# Designing a minibinder against a PaaI family thioesterase

Our target is a PaaI family thioesterase from Actinacidiphila oryziradicis. The site we are looking at combines an exposed strand with the end of a neighbouring helix and the loop that follows it.

Here is the target sequence: MSFDLISVTAGSAVFELTPDEYHYNPIGSVHGGVYATLLDSAAGCAVHSLLPAGVRYTSLDLTVKFLRPVTTDTGQLLSTGTVTHLGKRTALTEAKLTDKDGRLLATAISSCLIIRD

And here is our starting binder, 64 residues long: SKLTIRISSDNLMAAMEIALDKIRRFQEVAGDEEKIREVMEDFRREMERFARNNPVTWELEYEP

Modelled complex:
């Protein structure tokens, strides 16, 4: 899945995607997997923006609340991930998927394992 | 203060690694305008080098 744009700042990231019929499930709206990928990518990038060079992370979980269906009529999607807690070994994040007008389409929470070698 | 980096590329993950390195360095030098300028110049230089082989667009926004 190819994103249109990534914006990153310390502790937060935004991933943008314009939905296309390629993203559809057979019923005619964007597949839930696309929502999850957008939310997880933004959450993970937000965590990564706060980690020293060479420190890795991996997602442990992602809990998604799907609030509205998405079609090509929705237009550009924005997934915003924000770190809510950064510890030595774990991080917690929130992510929100919105349209260009700020309407909420889905939310997520996630935890990540910080891998220090 | 705040530094935001926006990027779009066919090789997005590699471009993102450059951006993340500069966001981390910005955090290390927060409050020092000379060093912040160096971080931004280093980003532009690395992105120009990256662009030689990878289609990319970028924007760098600094809010003092």

The binder's first strand pairs with the target's, with backbone hydrogen bonds from binder Leu3, Ile5 and Ile7 to target Thr9, Val8 and Ile6. Its first helix lies alongside and reaches target His48 to Pro52.

All the structures here are computer models, and their effects on binding are predicted, not measured. Every mutation is in the binder, and we compare each mutant with the reference, meaning the best design up to that point.

## The helix face and the adjoining strand

We begin with p.Ile23Thr, which the model says likely weakens binding a great deal. Binder Ile23 rests against target Val8, Thr9 and Ala10, and with threonine there the complex cannot be placed reliably. A smaller, more polar side chain presumably covers this largely nonpolar patch poorly.

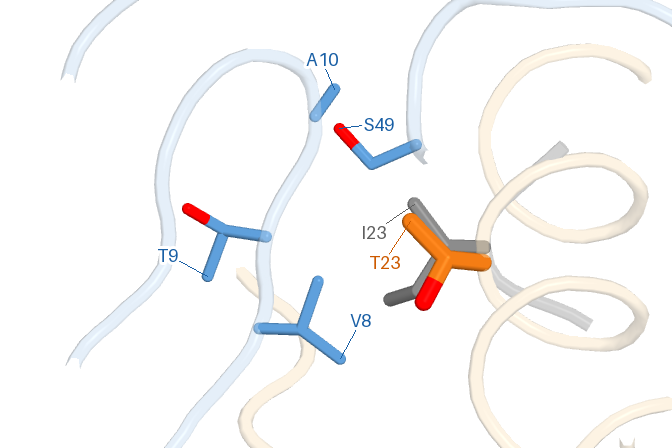
Here is p.Ile23Thr beside target Val8, Thr9 and Ala10, with the old side chain gray, the new one orange and target residues blue. Only one of the repeated predictions is pictured each time, with dashes for its possible hydrogen bonds; the text goes by what most predictions agree on, which may be fewer bonds.

With p.Glu17Met, predicted binding rises sharply. The glutamate has no lasting contact with the target, whereas methionine packs against target His48. A flexible, uncharged chain can lie on a histidine ring without the cost of burying a carboxylate, which may explain the gain. This mutant becomes the reference.

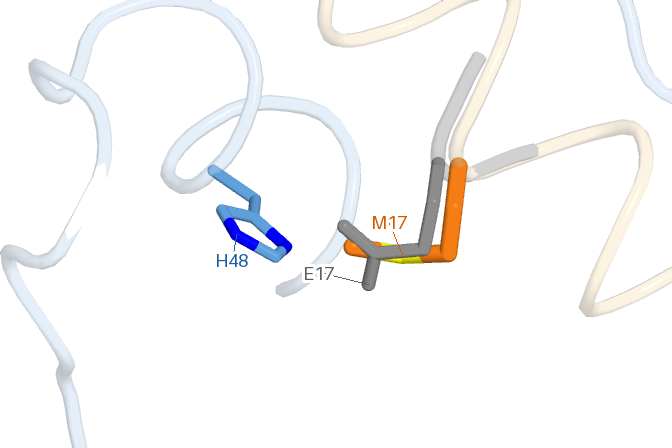
This is p.Glu17Met next to target His48.

If we test p.Met17Ser with p.Gln27Asn, the mutant should come out far behind the reference. Serine loses the contact with target His48. Binder Gln27 sits against target Ala10, while the shorter asparagine only grazes Ala10 and Leu50. Both mutations shorten the binder's reach, and we cannot divide the blame.

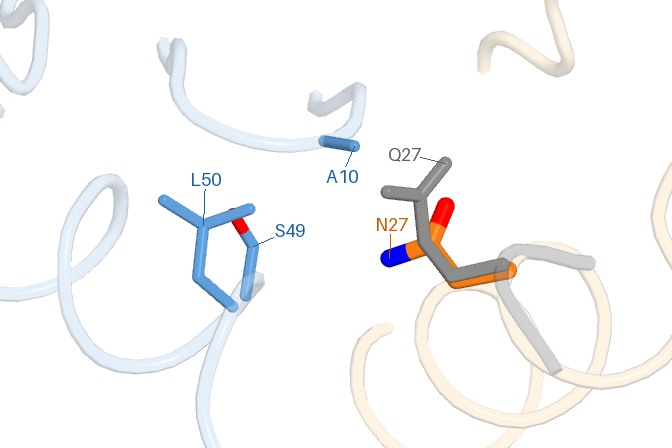
We see p.Gln27Asn with target Ala10, Ser49 and Leu50.

Computationally, the binder carrying p.Thr4Ser binds much less well than the reference. Binder Thr4 only brushes target Val8 and Thr9, yet the mutant has no dependable pose. The contacts hardly explain this; perhaps threonine's branched side chain helps keep the strand extended.

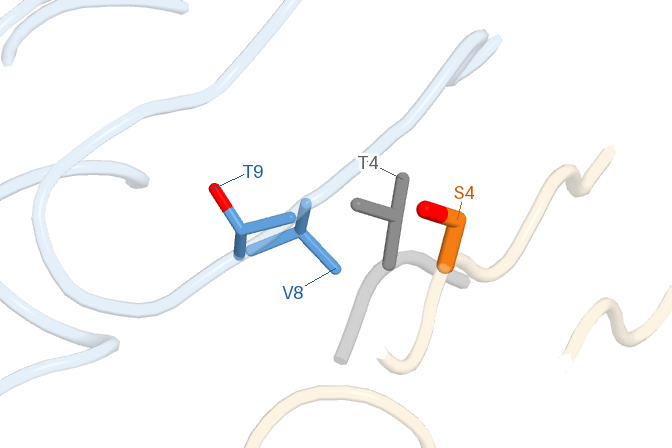
This view shows p.Thr4Ser near target Val8 and Thr9.

We return to p.Ile23Thr, now with Met17 present, and the model says it likely reduces binding severely. Again, a binder that packs on target Val8, Thr9 and Ala10 gives way to one with no settled position. Methionine's added contact apparently cannot compensate.

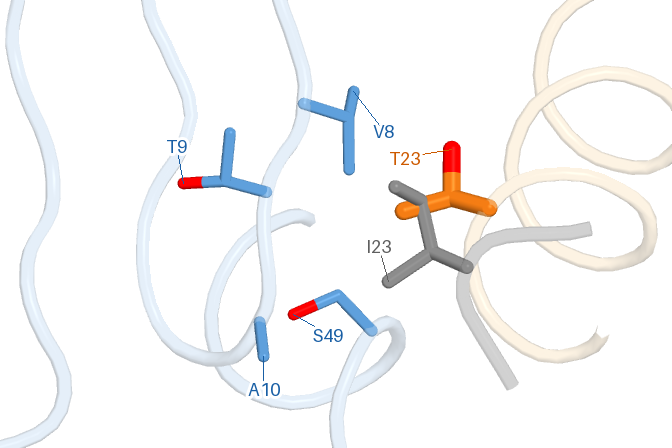
Here p.Ile23Thr appears again with target Val8, Thr9 and Ala10.

Given p.Met16Ile and p.Met17Gln, predicted binding drops steeply. Binder Met16 spans target Ile6 and Cys45, and Met17 covers His48; the double mutant cannot be positioned with confidence. Isoleucine is shorter and branched, glutamine is more polar, and either could spoil the fit.

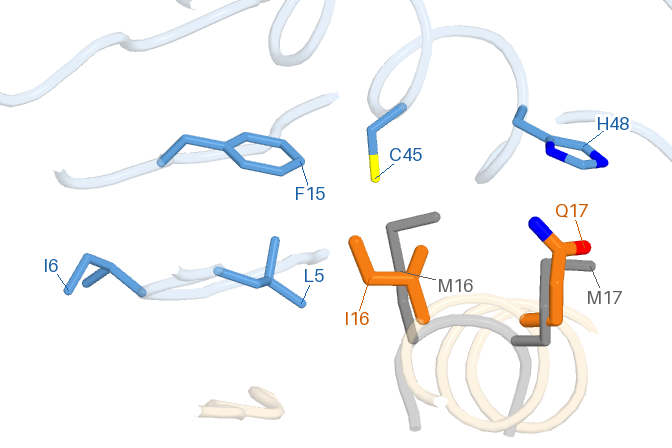
The pair p.Met16Ile and p.Met17Gln is shown with target Ile6, Phe15, Cys45 and His48.

Put p.Arg6Ile and p.Leu20His to the test, and they should finish well behind the reference. Binder Arg6 lies against target Ser7, and Leu20 against His48 and Ser49. With both replaced, the binding mode is uncertain. Strand and helix change together, so this mutant isolates neither.

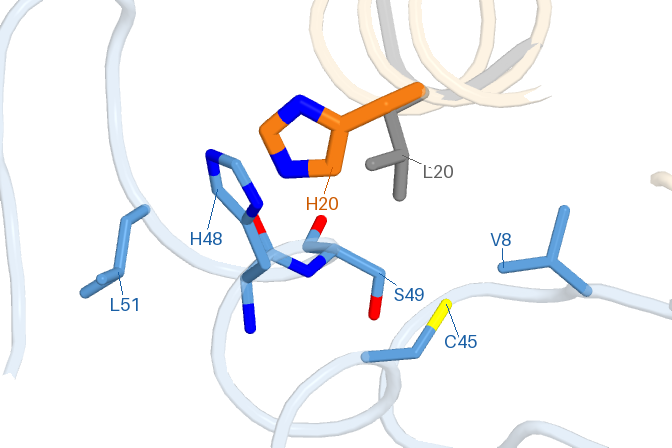
Laid onto the earlier pose, p.Leu20His is shown near target Cys45, His48 and Ser49.

## Around the rim of the interface

In the calculations, the binder with p.Met13Phe compares very unfavorably with the reference. Neither side chain at this helix position makes a steady contact with the target, so the contacts leave the loss unexplained.

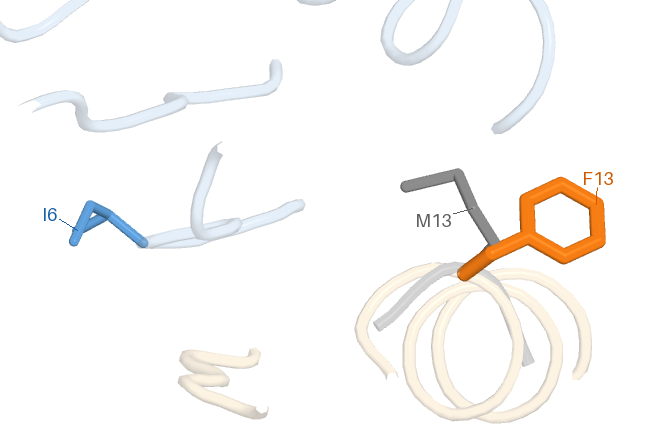
This is p.Met13Phe with target Ile6.

According to the model, p.Arg24Glu likely diminishes binding greatly. Binder Arg24 hydrogen-bonds to the backbone of target Leu51 and leans on Pro52; with glutamate, no convincing pose emerges. Backbone carbonyls at the end of a helix welcome hydrogen-bond donors, and a carboxylate would plausibly be repelled instead.

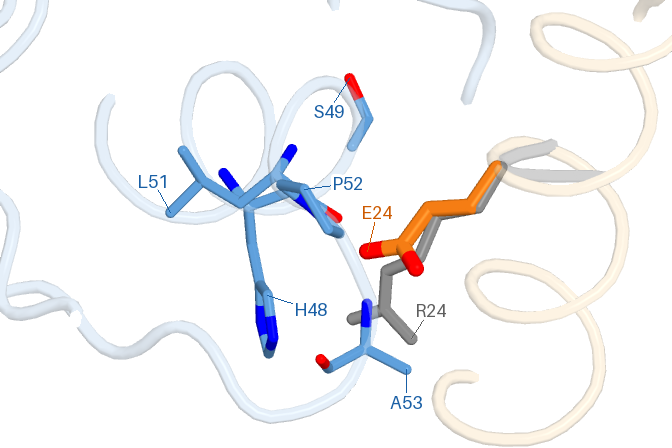
Here p.Arg24Glu is overlaid on the earlier pose, by target His48, Leu51 and Pro52.

## Along the paired strands

With p.Lys2Asn, expected binding falls a long way. Binder Lys2 packs against target Thr9, and the mutant's placement is unreliable. Asparagine lacks lysine's long hydrocarbon stem and is less at home in a strand, and either might matter.

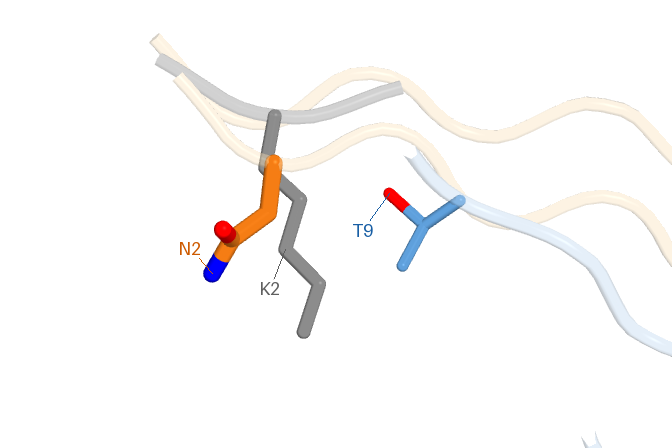
We see p.Lys2Asn, placed on the earlier pose, beside target Thr9.

A test of p.Ser8Trp with p.Ile23Ser should leave the mutant far behind. In the reference, binder Ser8 hydrogen-bonds to the backbone of target Asp4, and Ile23 covers Val8 to Ala10. The mutant finds no trustworthy pose. Given what threonine does at position 23, serine there could be enough, so we cannot judge tryptophan separately.

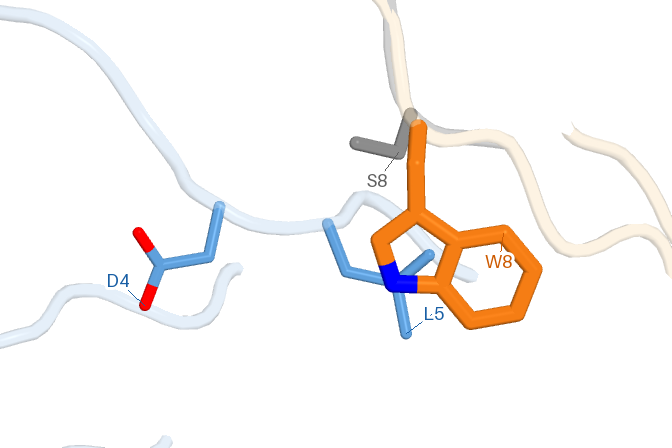
This overlay on the earlier pose shows p.Ser8Trp near target Asp4 and Leu5.

Computationally, the binder carrying p.Ser8Tyr binds far more weakly than the reference. Tyrosine packs on target Asp4 but gives up serine's hydrogen bond to its backbone. Binder Met16 also gains contact with target Phe15, yet the extra packing seems a poor trade.

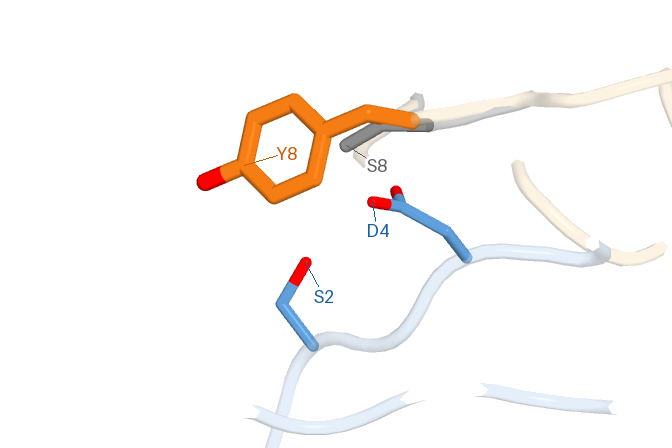
Here is p.Ser8Tyr by target Ser2 and Asp4, with the old binder laid onto the new pose.

From what the model says, p.Ser8Arg likely cuts binding heavily. We might expect arginine to pair with target Asp4, but it scarcely reaches it, and the hydrogen bond is lost. Binder Met16 again picks up target Phe15. Taken together, the position 8 mutants suggest a need for a small residue that can bond to the nearby backbone.

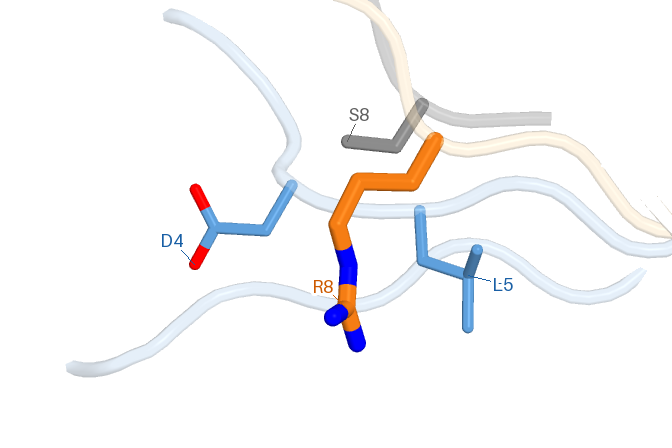
This shows p.Ser8Arg with target Asp4 and Leu5.

Given p.Thr4Ile and p.Arg6Asn, modelled binding drops markedly. Binder Thr4 skims target Val8 and Thr9 while Arg6 rests on Ser7, and the mutant has no well-defined pose. Isoleucine keeps threonine's branching but loses its hydroxyl, and asparagine is a weak strand former. Either may be responsible.

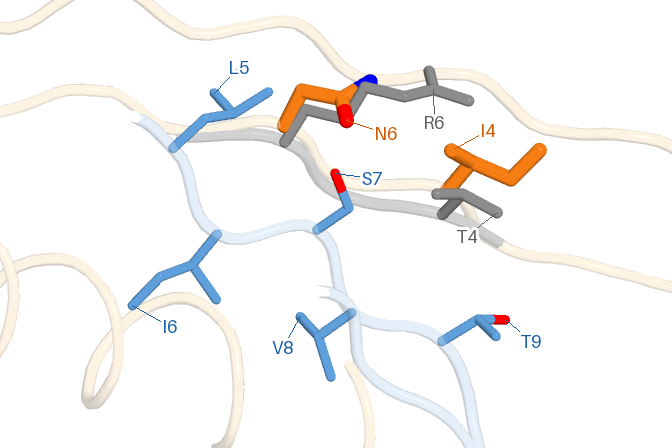
Set on the earlier pose, p.Thr4Ile and p.Arg6Asn appear with target Leu5 through Thr9.

## The ends and middle of the binder helix

If p.Arg24Gln and p.Ala30Glu are tested together, they should come out ahead of the reference. Binder Gln24 hydrogen-bonds to the backbone of target His48 as well as Leu51, and packs on Leu51 instead of Pro52. Unlike glutamate, its neutral amide can still donate hydrogen bonds. Binder Leu20 gains contact with target Cys45, and Gln27 bonds to the backbone of Ser49.

Loop position 30 has no steady target contact before or after. Glutamine is therefore the more tempting explanation, though it is not isolated. We carry both mutations into the new reference.

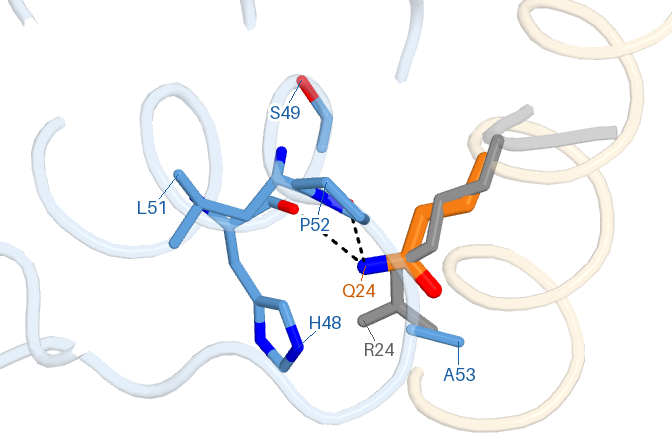
This is p.Arg24Gln among target His48, Ser49, Leu51 and Pro52.

Computationally, the binder carrying p.Ile7Phe and p.Leu12Pro binds more favorably than the reference. Binder Phe7 keeps isoleucine's backbone pairing and packing with target Ile6. Pro12 makes only glancing contact with target Phe3 and Ile6, where leucine packs against both. Binder Arg6 gains a contact with target Leu5, and Ser8 loses one.

These contacts offer no clear reason for the gain. The larger ring may fill space, or proline may steady the start of the helix. Both mutations join the reference.

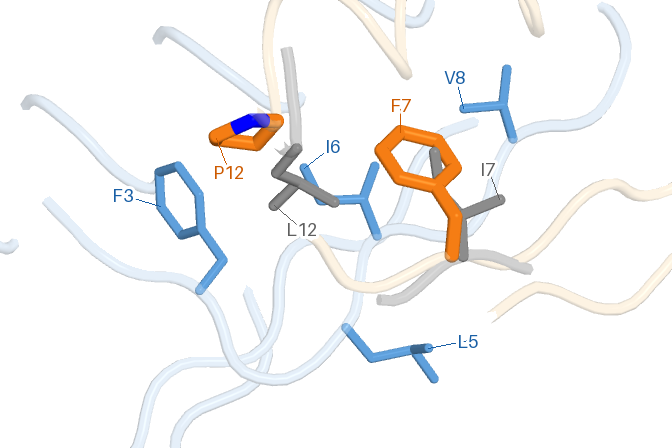
We see p.Ile7Phe and p.Leu12Pro with target Phe3, Leu5, Ile6 and Val8.

Now take p.Leu20His alone, which the model says likely weakens binding drastically. Binder Leu20 sits against target His48 and Ser49, and with histidine the pose becomes doubtful. A rigid, polar ring probably fits badly where leucine nestles. This mutation may also have been enough to undo the earlier mutant that paired it with p.Arg6Ile.

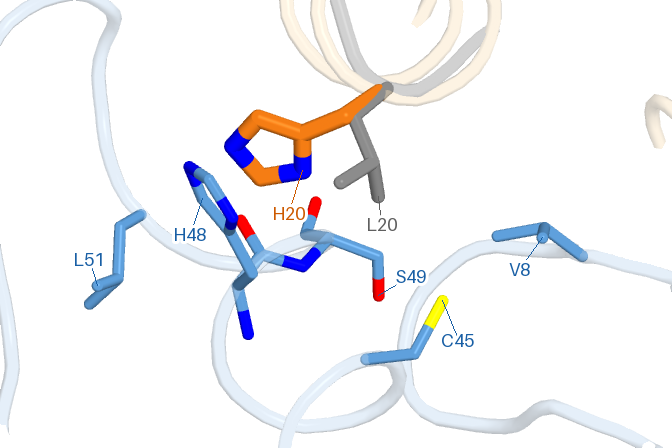
Here p.Leu20His is superposed on the earlier pose, with target Cys45, His48 and Ser49.

## The whole interface

Our best design carries p.Ile7Phe, p.Leu12Pro, p.Glu17Met, p.Arg24Gln and p.Ala30Glu. It is predicted to bind far better than the starting binder, and its interface is modelled with confidence.

Its sequence is: SKLTIRFSSDNPMAAMMIALDKIQRFQEVEGDEEKIREVMEDFRREMERFARNNPVTWELEYEP

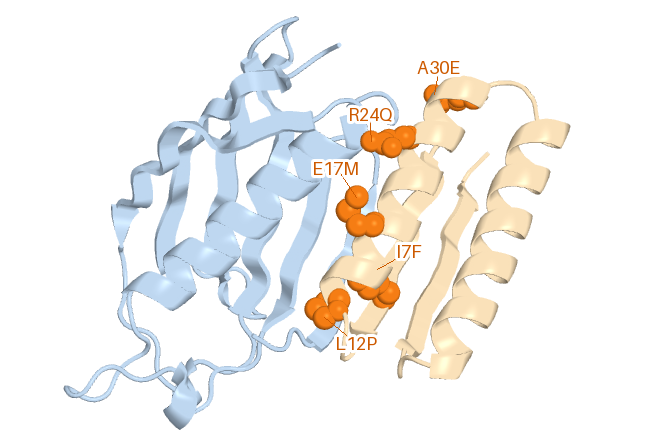
The final complex has the target in pale blue, the binder in pale orange and the changed side chains as orange spheres.

So what does this target want? The predictions favor a binder strand that pairs with target Ile6, Val8 and Thr9 through the backbone of positions 7, 5 and 3. They favor keeping Lys2 and Thr4 in that strand, and a small hydrogen-bonding serine at position 8 for the backbone of target Asp4.

On the binder helix, they favor nonpolar side chains: Met17 on target His48, Leu20 on His48 and Ser49, and Ile23 over Val8 to Ala10. Met16 completes that face against target Phe15 and Cys45. Further along, Gln24 and Gln27 offer amides to the target backbone at His48, Ser49 and Leu51. The evidence for positions 6, 7, 12, 16, 27 and 30, and for glutamine at 24, comes only from paired mutations.

What the predictions steer us away from is bulk at position 8, phenylalanine at 13, negative charge at 17 or 24, and polar replacements for Leu20 or Ile23.